Design review of a minibinder against LptA

The target was the bacterial lipopolysaccharide export system protein LptA.

Target sequence: MLNQLTKPIKSLKILCGTLLVGFSTQAVALNSDVEKPVSIEANSVVFNKNAGTAVYSGRVEIVQGTLRIIADRIEINAPGNEIQTMKATGKPVQFKQTMDSGKQAVGQANLIQYYVTKKLLQLSGNASLKQDKDAFTSNHIEYSTASGELKAGSNKNQQAGKPPGRVKAIFYPTNKAQ

Starting binder sequence: SNQEEAAKEASNYLMRAGFIIQLKYGKFKLENGDLTLEQAKERARRSFEGHISMPGMIPEMKEILRQELEEFFKEID

In silico complex, binder last:
Amino acid sequence: MLNQLTKPIKSLKILCGTLLVGFSTQAVALNSDVEKPVSIEANSVVFNKNAGTAVYSGRVEIVQGTLRIIADRIEINAPGNEIQTMKATGKPVQFKQTMDSGKQAVGQANLIQYYVTKKLLQLSGNASLKQDKDAFTSNHIEYSTASGELKAGSNKNQQAGKPPGRVKAIFYPTNKAQ
Amino acid sequence: SNQEEAAKEASNYLMRAGFIIQLKYGKFKLENGDLTLEQAKERARRSFEGHISMPGMIPEMKEILRQELEEFFKEID
């Protein structure tokens, strides 16, 4: 009885990080993913414990339930053990998730930023978001995880002299409304 | 090694931070009317169980997360 409860835990190289609930859809169908712990794998990490900043570099992979994110670099800012922002960069950053409806959500951008307090997700640089057969492409996409509102279009900080990026949306009316 | 220790420290720090954000999100949904009080508590318990079941979980971190859960229960009651 007594000694079996004290077996040492095997040493595992587990990169446990946190991910946000920021990829939730307005259908709240992602509750099963957002409740799950997050794991992060990368070639290297720089961690500043006083600032609560972790920077993962080199084929970074984040997994939370069905959510998977692939990036070149991910920076997490979590002062006081409270996650404030996550920033992912890649060529592109890619993510996918199975929603509770069973449909796939797939997206990419060169830069993805999540601001936890604002509940705001931003995709910048050849951003695209595909849910089932519906697709959305833009140079900049903003998504509110609080309201489910999606905005697409040029960032106001767009370079001078360049025309604004265009929004392209493809919808497939596989209507279930009957 | 220096990289392995940095990875372990980051993992431990972010494990706690990640659980805290799960609790805060549950509270947000409770306040927003998307969850009842009992549903918010059950959600928090499921999240706790998921976190402490991760490979490499150590007893010290399990106790830290348990304390966060108890504080959460006090906060939403």
């Amino acid at each position: 009885m007594l000694n079996q409860l004290t077996k040492p835990i095997k040493s595992l190289k587990i990169l446990c990080g946190t991910l946000l609930v920021g990829f939730s859809t307005q259908a709240v169908a992602l509750n099963s993913d957002v409740e799950k712990p997050v794991s992060i794998e990368a070639n290297s990490v720089v961690f500043n414990k006083n600032a609560g900043t972790a920077v993962y570099s080199g084929r970074v992979e984040i997994v939370q339930g069905t959510l998977r994110i692939i990036a070149d670099r991910i920076e997490i800012n979590a002062p006081g053990n409270e996650i404030q922002t996550m920033k992912a960069t890649g060529k592109p950053v890619q993510f996918k998730q199975t929603m509770d409806s069973g449909k796939q959500a797939v997206g990419q951008a060169n830069l993805i930023q999540y601001y936890v307090t604002k509940k705001l997700l931003q995709l910048s640089g050849n951003a695209s978001l595909k849910q089932d057969k519906d697709a959305f492409t833009s140079n900049h996409i903003e998504y509110s995880t609080a309201s489910g509102e999606l905005k697409a279009g040029s960032n106001k900080n767009q370079q001078a002299g360049k025309p604004p990026g265009r929004v392209k949306a493809i919808f497939y009316p596989t209507n279930k409304a009957q | 090694s220096n990289q392995e220790e940095a990875a372990k420290e980051a993992s431990n720090y972010l494990m706690r931070a990640g659980f805290i954000i799960q609790l805060k999100y549950g509270k947000f949904k409770l306040e927003n009317g998307d969850l009842t009080l009992e549903q918010a508590k059950e959600r928090a318990r499921r999240s706790f169980e998921g976190h402490i079941s991760m490979p490499g979980m150590i007893p010290e971190m399990k106790e830290i997360l348990r304390q966060e859960l108890e504080e959460f229960f006090k906060e939403i009651d």

All structures and binding effects described here were computed, and only experiments could confirm them.

The first mutant made the replacements Met15→Asn/Gly26→Leu in the binder's first helix. Met15 had rested against target Cys16, while Gly26 had no consistent partner. By the model, the mutant was far more likely to bind than the starting design, and it became the current lead, with both replacements carried forward. The binder shifted, and Asn15 met target Pro37 and hydrogen-bonded to the backbone of target Val38. Binder Ser47 gained packing against target Glu35, while binder Ile21 left target Val116 and binder Gln22 lost its bond to target Val34. The new backbone bond may have anchored the helix, although the two replacements were not separated here.

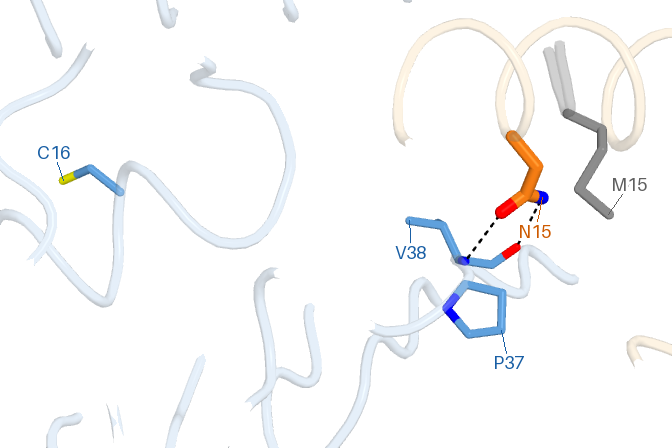
Met15→Asn with target Cys16, Pro37 and Val38, showing the old side chain in gray, the new one in orange and target residues in blue. Throughout, dashed lines are the polar contacts of just the one model drawn; the text follows the consensus of the predictions, so the two can differ.

Tyr13→Phe changed a first-helix residue that lay against target Phe47, Gly52, Ala78 and Asn81 and hydrogen-bonded to the target backbone at Ala78, Gly80 and Asn81. Binding was predicted to be far less likely than for the current lead. Phe13 kept the packing partners in a shifted pose but made none of those bonds. Since phenylalanine lacks only the hydroxyl, that group probably fastened the ring to this target loop.

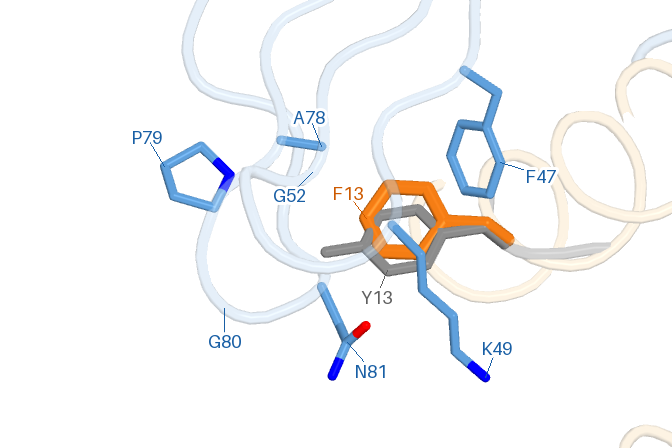
Tyr13→Phe beside target Phe47, Gly52 and Ala78 through Asn81.

Gln3→Leu/Ser47→Lys involved two binder helices. In the first, Gln3 touched target Ser44 and hydrogen-bonded to the backbone of target Val45; in the second, Ser47 touched target Glu35 and bonded to its backbone. The model rated this mutant much less likely to bind. Leu3 kept only the Ser44 contact, and Lys47 merely grazed Glu35. The binder moved, and its Asn15 came away from target Pro37 and Val38. Losing backbone bonds at separate sites plausibly loosened the fit, though either replacement could have dominated.

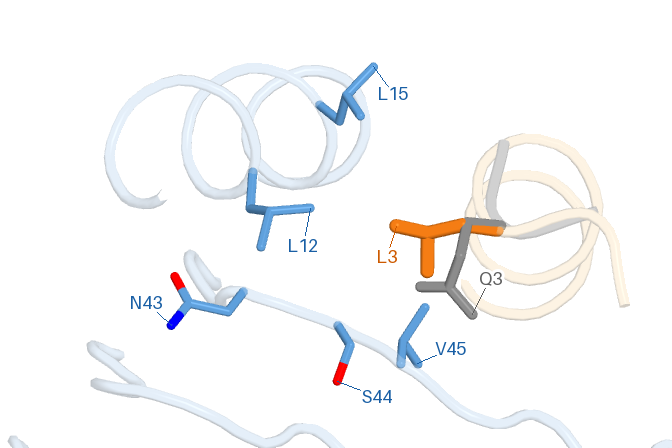
Gln3→Leu near target Asn43, Ser44 and Val45, with the old binder laid onto the new pose.

In Glu9→Arg/Ile21→Phe, both on the first helix, the glutamate had contacted target Phe47 and the isoleucine target Ile83. The predicted likelihood of binding fell sharply. Arg9 still lay against Phe47, while Phe21 met target Val116 in place of Ile83. Charge reversal or the bulkier ring could have been responsible, but the contacts did not explain so large a drop.

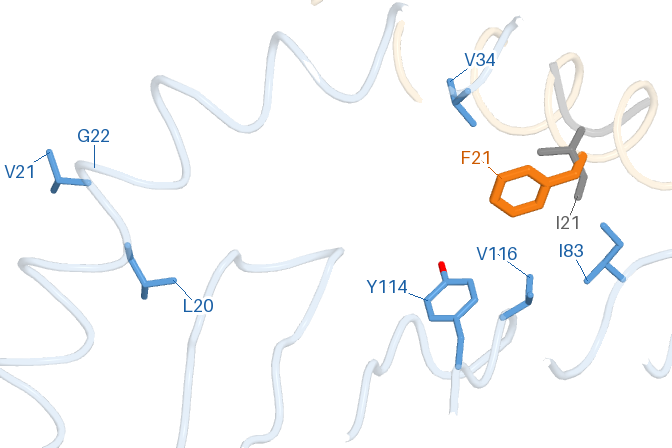
Ile21→Phe among target Val34, Ile83, Tyr114 and Val116.

Ala7→Ile/Lys24→Phe replaced a first-helix alanine that brushed target Val45 and a lysine, farther along, that formed a salt bridge with target Glu82. This mutant was far less likely to bind by the model, which could not place it reliably on the target. Phenylalanine cannot form the salt bridge, and isoleucine may have crowded the target strand, but neither effect was isolated.

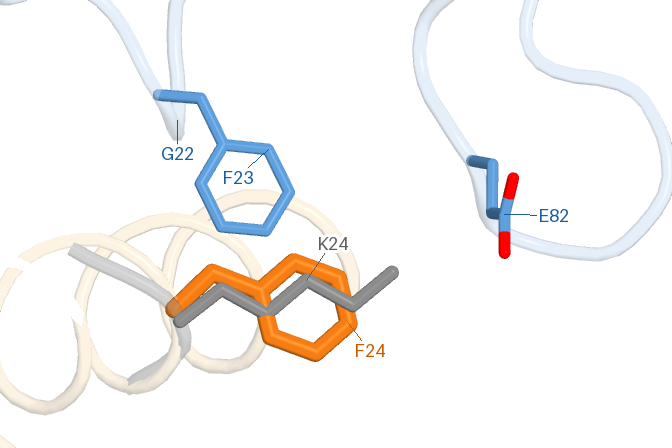
Lys24→Phe near target Gly22, Phe23 and Glu82, with the mutant laid onto the earlier design's pose.

Asn15→Leu exchanged the binder residue that touched target Pro37 and bonded to the backbone of target Val38 for one of similar size. The model judged binding much less likely. The pose shifted and Leu15 found no lasting contact, although binder Ile21 regained target Val116. With binder Leu26 unchanged, this suggested that the asparagine mattered in its own right, probably because its amide could pair with exposed target backbone.

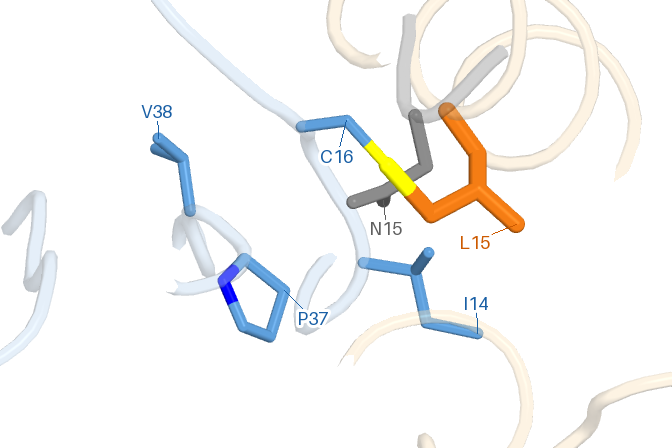
Asn15→Leu with target Ile14, Cys16, Pro37 and Val38.

Ala6→Pro fell early in the binder's first helix, where the alanine lightly touched target Val45 and Phe47. The mutant came out less likely to bind in the model. Pro6 made the same glancing contacts, so the cost may have lain within the binder: proline lacks the backbone hydrogen that helical bonding needs.

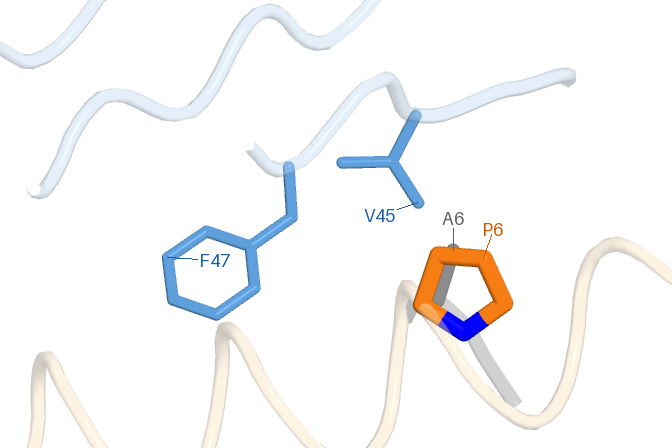
Ala6→Pro next to target Val45 and Phe47.

Gln3→Glu returned to the binder glutamine that met target Ser44 and the backbone of target Val45. Predicted binding became far less likely. Glu3 stayed against Ser44, but the hydrogen bond disappeared and the pose moved. Glutamate has nearly the shape of glutamine, yet its charged carboxylate cannot donate a hydrogen bond, which suggested that this site needed a donor.

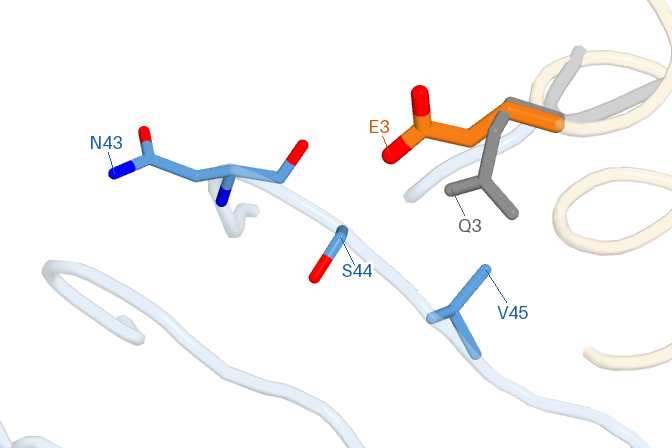
Gln3→Glu alongside target Asn43, Ser44 and Val45.

The next mutant was Asn15→Leu/Tyr25→Lys. In the current lead, Asn15 engaged target Pro37 and Val38, while Tyr25, late in the first helix, only skimmed target Ser24. By the model, the pair left the binder much less likely to bind. Neither new side chain held a contact, and in the shifted pose binder Gln22 traded packing against target Glu35 for a bond to the backbone of target Val34. Asn15→Leu had already been costly alone, so little could be concluded about Lys25.

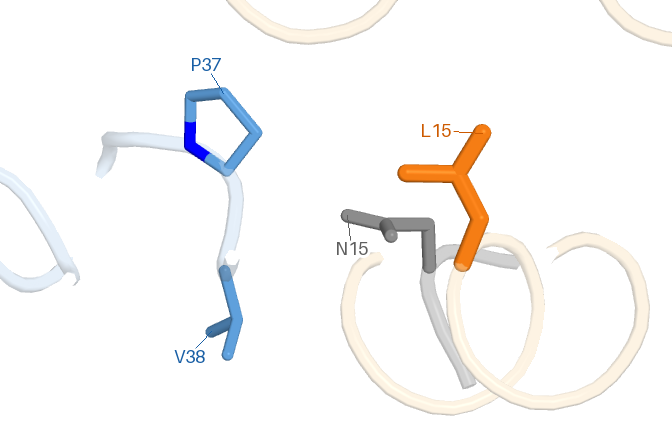
Asn15→Leu with target Pro37 and Val38.

Glu9→Val/Leu14→Phe altered the binder glutamate beside target Phe47 and a first-helix leucine seated against target Tyr56 and Ile76. Binding was computed to be far less likely, and no dependable pose emerged. Valine is a poor helix former and phenylalanine needs more room than leucine, but this mutant could not show which mattered.

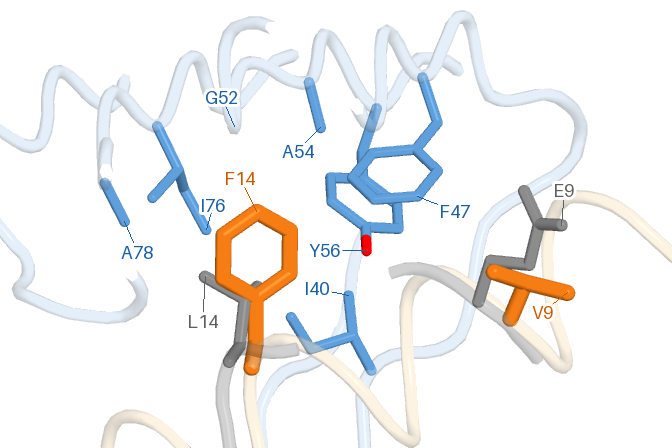
Glu9→Val/Leu14→Phe with target Phe47, Ala54, Tyr56 and Ile76.

Ala17→Ile changed a residue midway along the binder's first helix that sat against target Asn81 and Ile83. The model found this mutant far less likely to bind and gave it no trustworthy placement. The alanine probably allowed a close approach to the target loop that a larger side chain obstructed.

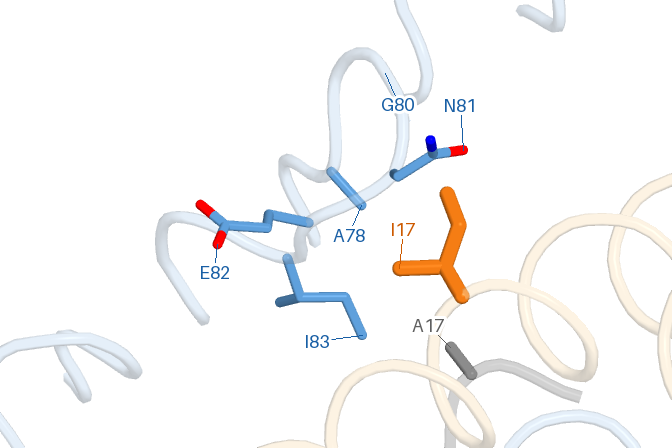
Ala17→Ile beside target Asn81, Glu82 and Ile83.

Ala17→Leu put a different side chain at the same contact with target Asn81 and Ile83. The modelled chance of binding again dropped steeply, with the pose unresolved. Leucine suits helices well and branches farther from the backbone than isoleucine, so size was the likelier explanation for both results.

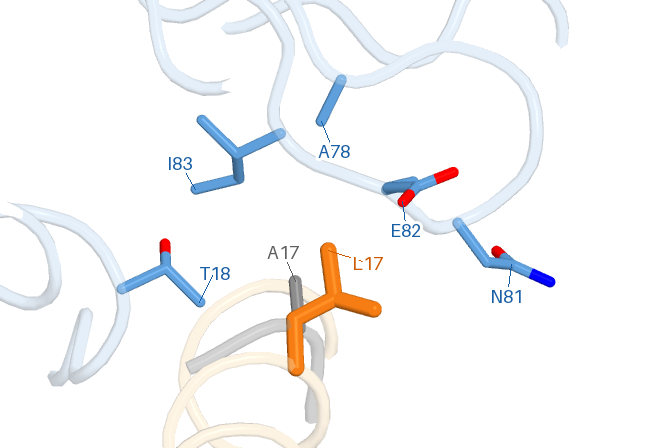
Ala17→Leu with target Ala78, Asn81, Glu82 and Ile83.

Arg46→Lys, in the binder's second helix, replaced an arginine that formed a salt bridge with target Glu35. According to the model, the mutant was less likely to bind. Lys46 had no regular target partner, although binder Ala17 picked up target Glu82. The charge was unchanged, so arginine's longer reach and broader charged group probably sustained the bridge in this design.

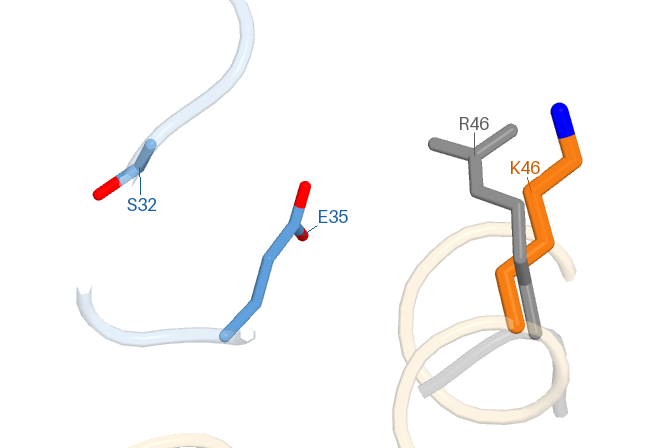
Arg46→Lys near target Ser32 and Glu35.

Leu14→Phe/Tyr25→Phe combined replacements at the binder's contact with target Tyr56 and Ile76 and at its faint contact with target Ser24. The model considered it about as likely to bind as the current lead, which was retained. Phe14 kept the leucine's partners and added target Phe47, Ala54 and Ala78, while Phe25 reached target Val34. The extra packing brought no net predicted gain. Because a ring could fit at binder position 14, Glu9→Val became the stronger suspect in the earlier pairing, though it was never tried alone.

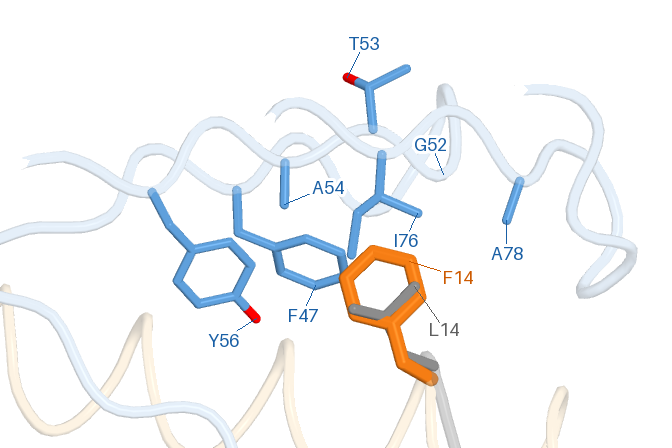
Leu14→Phe among target Phe47, Ala54, Tyr56, Ile76 and Ala78.

Ile21→Lys placed a charged side chain where the binder's isoleucine had leaned on target Ile83. This mutant was more likely to bind, by the model, and became the current lead, so Lys21 was carried forward. The lysine only brushed target Val116, and the contacts did not account for the gain. A flexible, helix-friendly residue may simply have suited the position better.

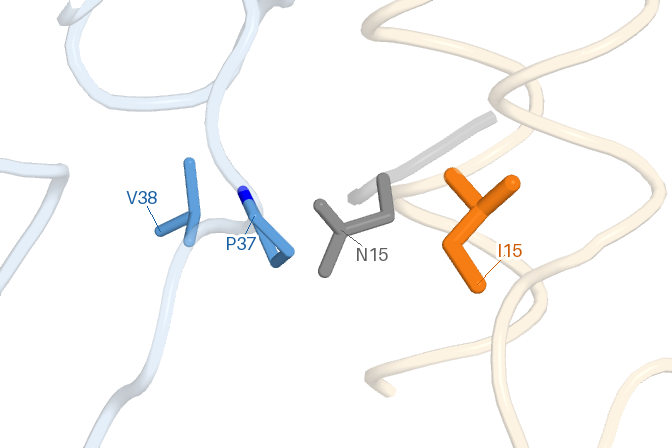
Asn15→Ile with target Pro37 and Val38.

In a separate mutant, made before Lys21 was adopted, Asn15→Ile changed the binder's contact with target Pro37 and the backbone of target Val38. It was predicted to be far less likely to bind than the lead of that stage, and no reliable pose was found. Like leucine, isoleucine has no side-chain group for hydrogen bonding, which again pointed to the asparagine's amide.

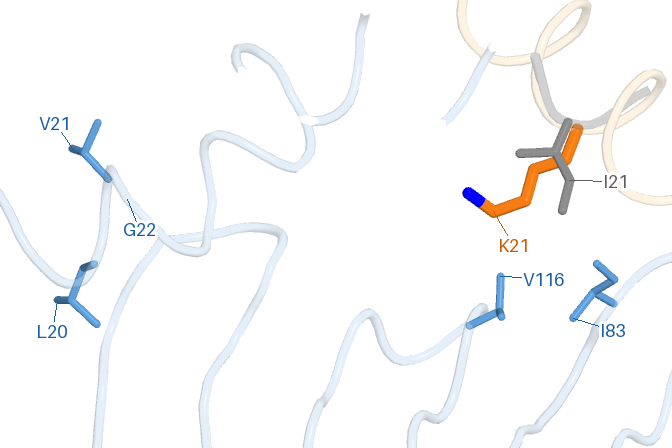
Ile21→Lys near target Leu20, Val21, Ile83 and Val116.

Gln3→Met/His51→Ser was made on the current lead with Lys21. Binder Gln3 had engaged target Ser44 and the backbone of Val45, and His51, in the second helix, had lain against target Lys36 and Pro37. The model made binding far less likely. Met3 kept Ser44 without the hydrogen bond, and Ser51 held no contact. As the pose shifted, binder Asn15 lost target Pro37 and Val38, and binder Gln22 lost target Glu35. The missing bond fitted the other results at position 3, leaving the histidine's share uncertain.

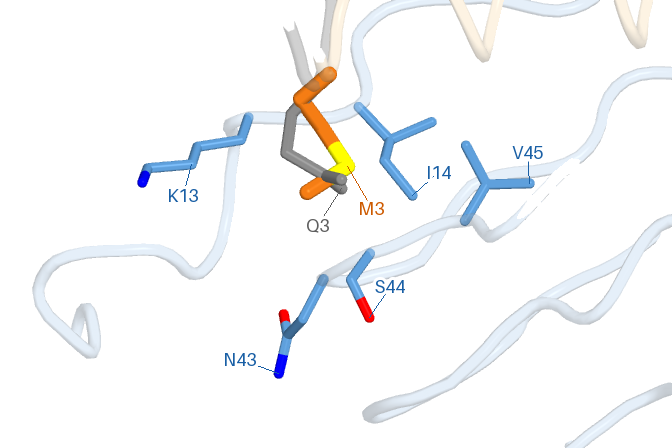
Gln3→Met beside target Asn43, Ser44 and Val45.

Gln22→Ala shortened a first-helix side chain that touched target Val34 and Glu35. The predicted likelihood of binding rose, and the mutant became the current lead. Ala22 still met Glu35, binder Tyr25 now lay against Val34 and Glu35, and binder Leu26 reached Glu35 too, while binder Arg46 lost its salt bridge. The smaller residue probably let the end of the helix settle against the target, outweighing that loss.

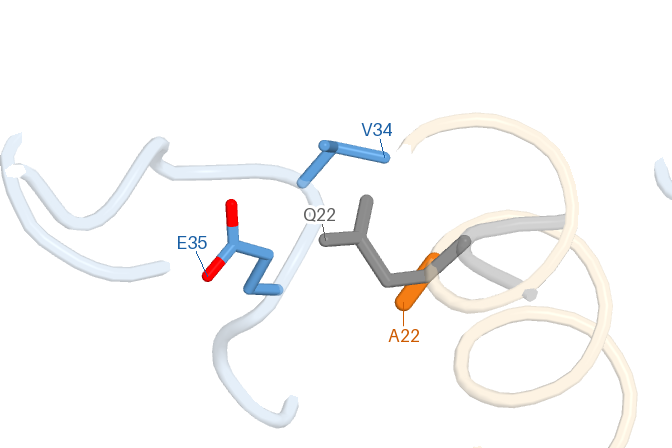
Gln22→Ala with target Val34 and Glu35.

That mutant was the best design overall. It carried Met15→Asn/Ile21→Lys/Gln22→Ala/Gly26→Leu, had a confidently predicted interface and, by the model, was far more likely to bind than the start.

Final binder sequence: SNQEEAAKEASNYLNRAGFIKALKYLKFKLENGDLTLEQAKERARRSFEGHISMPGMIPEMKEILRQELEEFFKEID

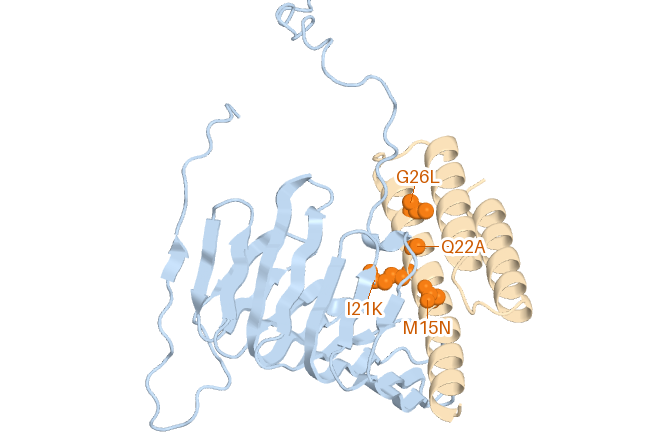
The final complex, with the target in pale blue, the binder in pale orange and side chains that differ from the start as orange spheres.

The predictions favored a binder whose side chains hydrogen-bonded to LptA's backbone: Gln3 to target Val45, Tyr13 to target Ala78 and Asn81, Asn15 to target Val38 and Ser47 to target Glu35. Single replacements supported the first three. Around these bonds, binder Glu9, Ala10 and Tyr13 covered target Phe47, a hydrophobic residue at binder position 14 met target Tyr56 and Ile76, and binder His51 and Met54 lay against target Pro37. Alanine was preferred at binder positions 17 and 22, and lysine over isoleucine at 21. Positive binder residues matched the target's acids, Lys24 with Glu82 and Arg43 with Glu35; arginine also outdid lysine at binder position 46, although its bridge was absent from the final design.

The model disfavored removing those hydrogen-bonding groups, even through near-identical side chains, as well as adding bulk at binder position 17 or proline at position 6. Replacements at binder positions 7, 9, 24, 47 and 51 fared poorly but were tried only in pairs, so the case against each was less certain.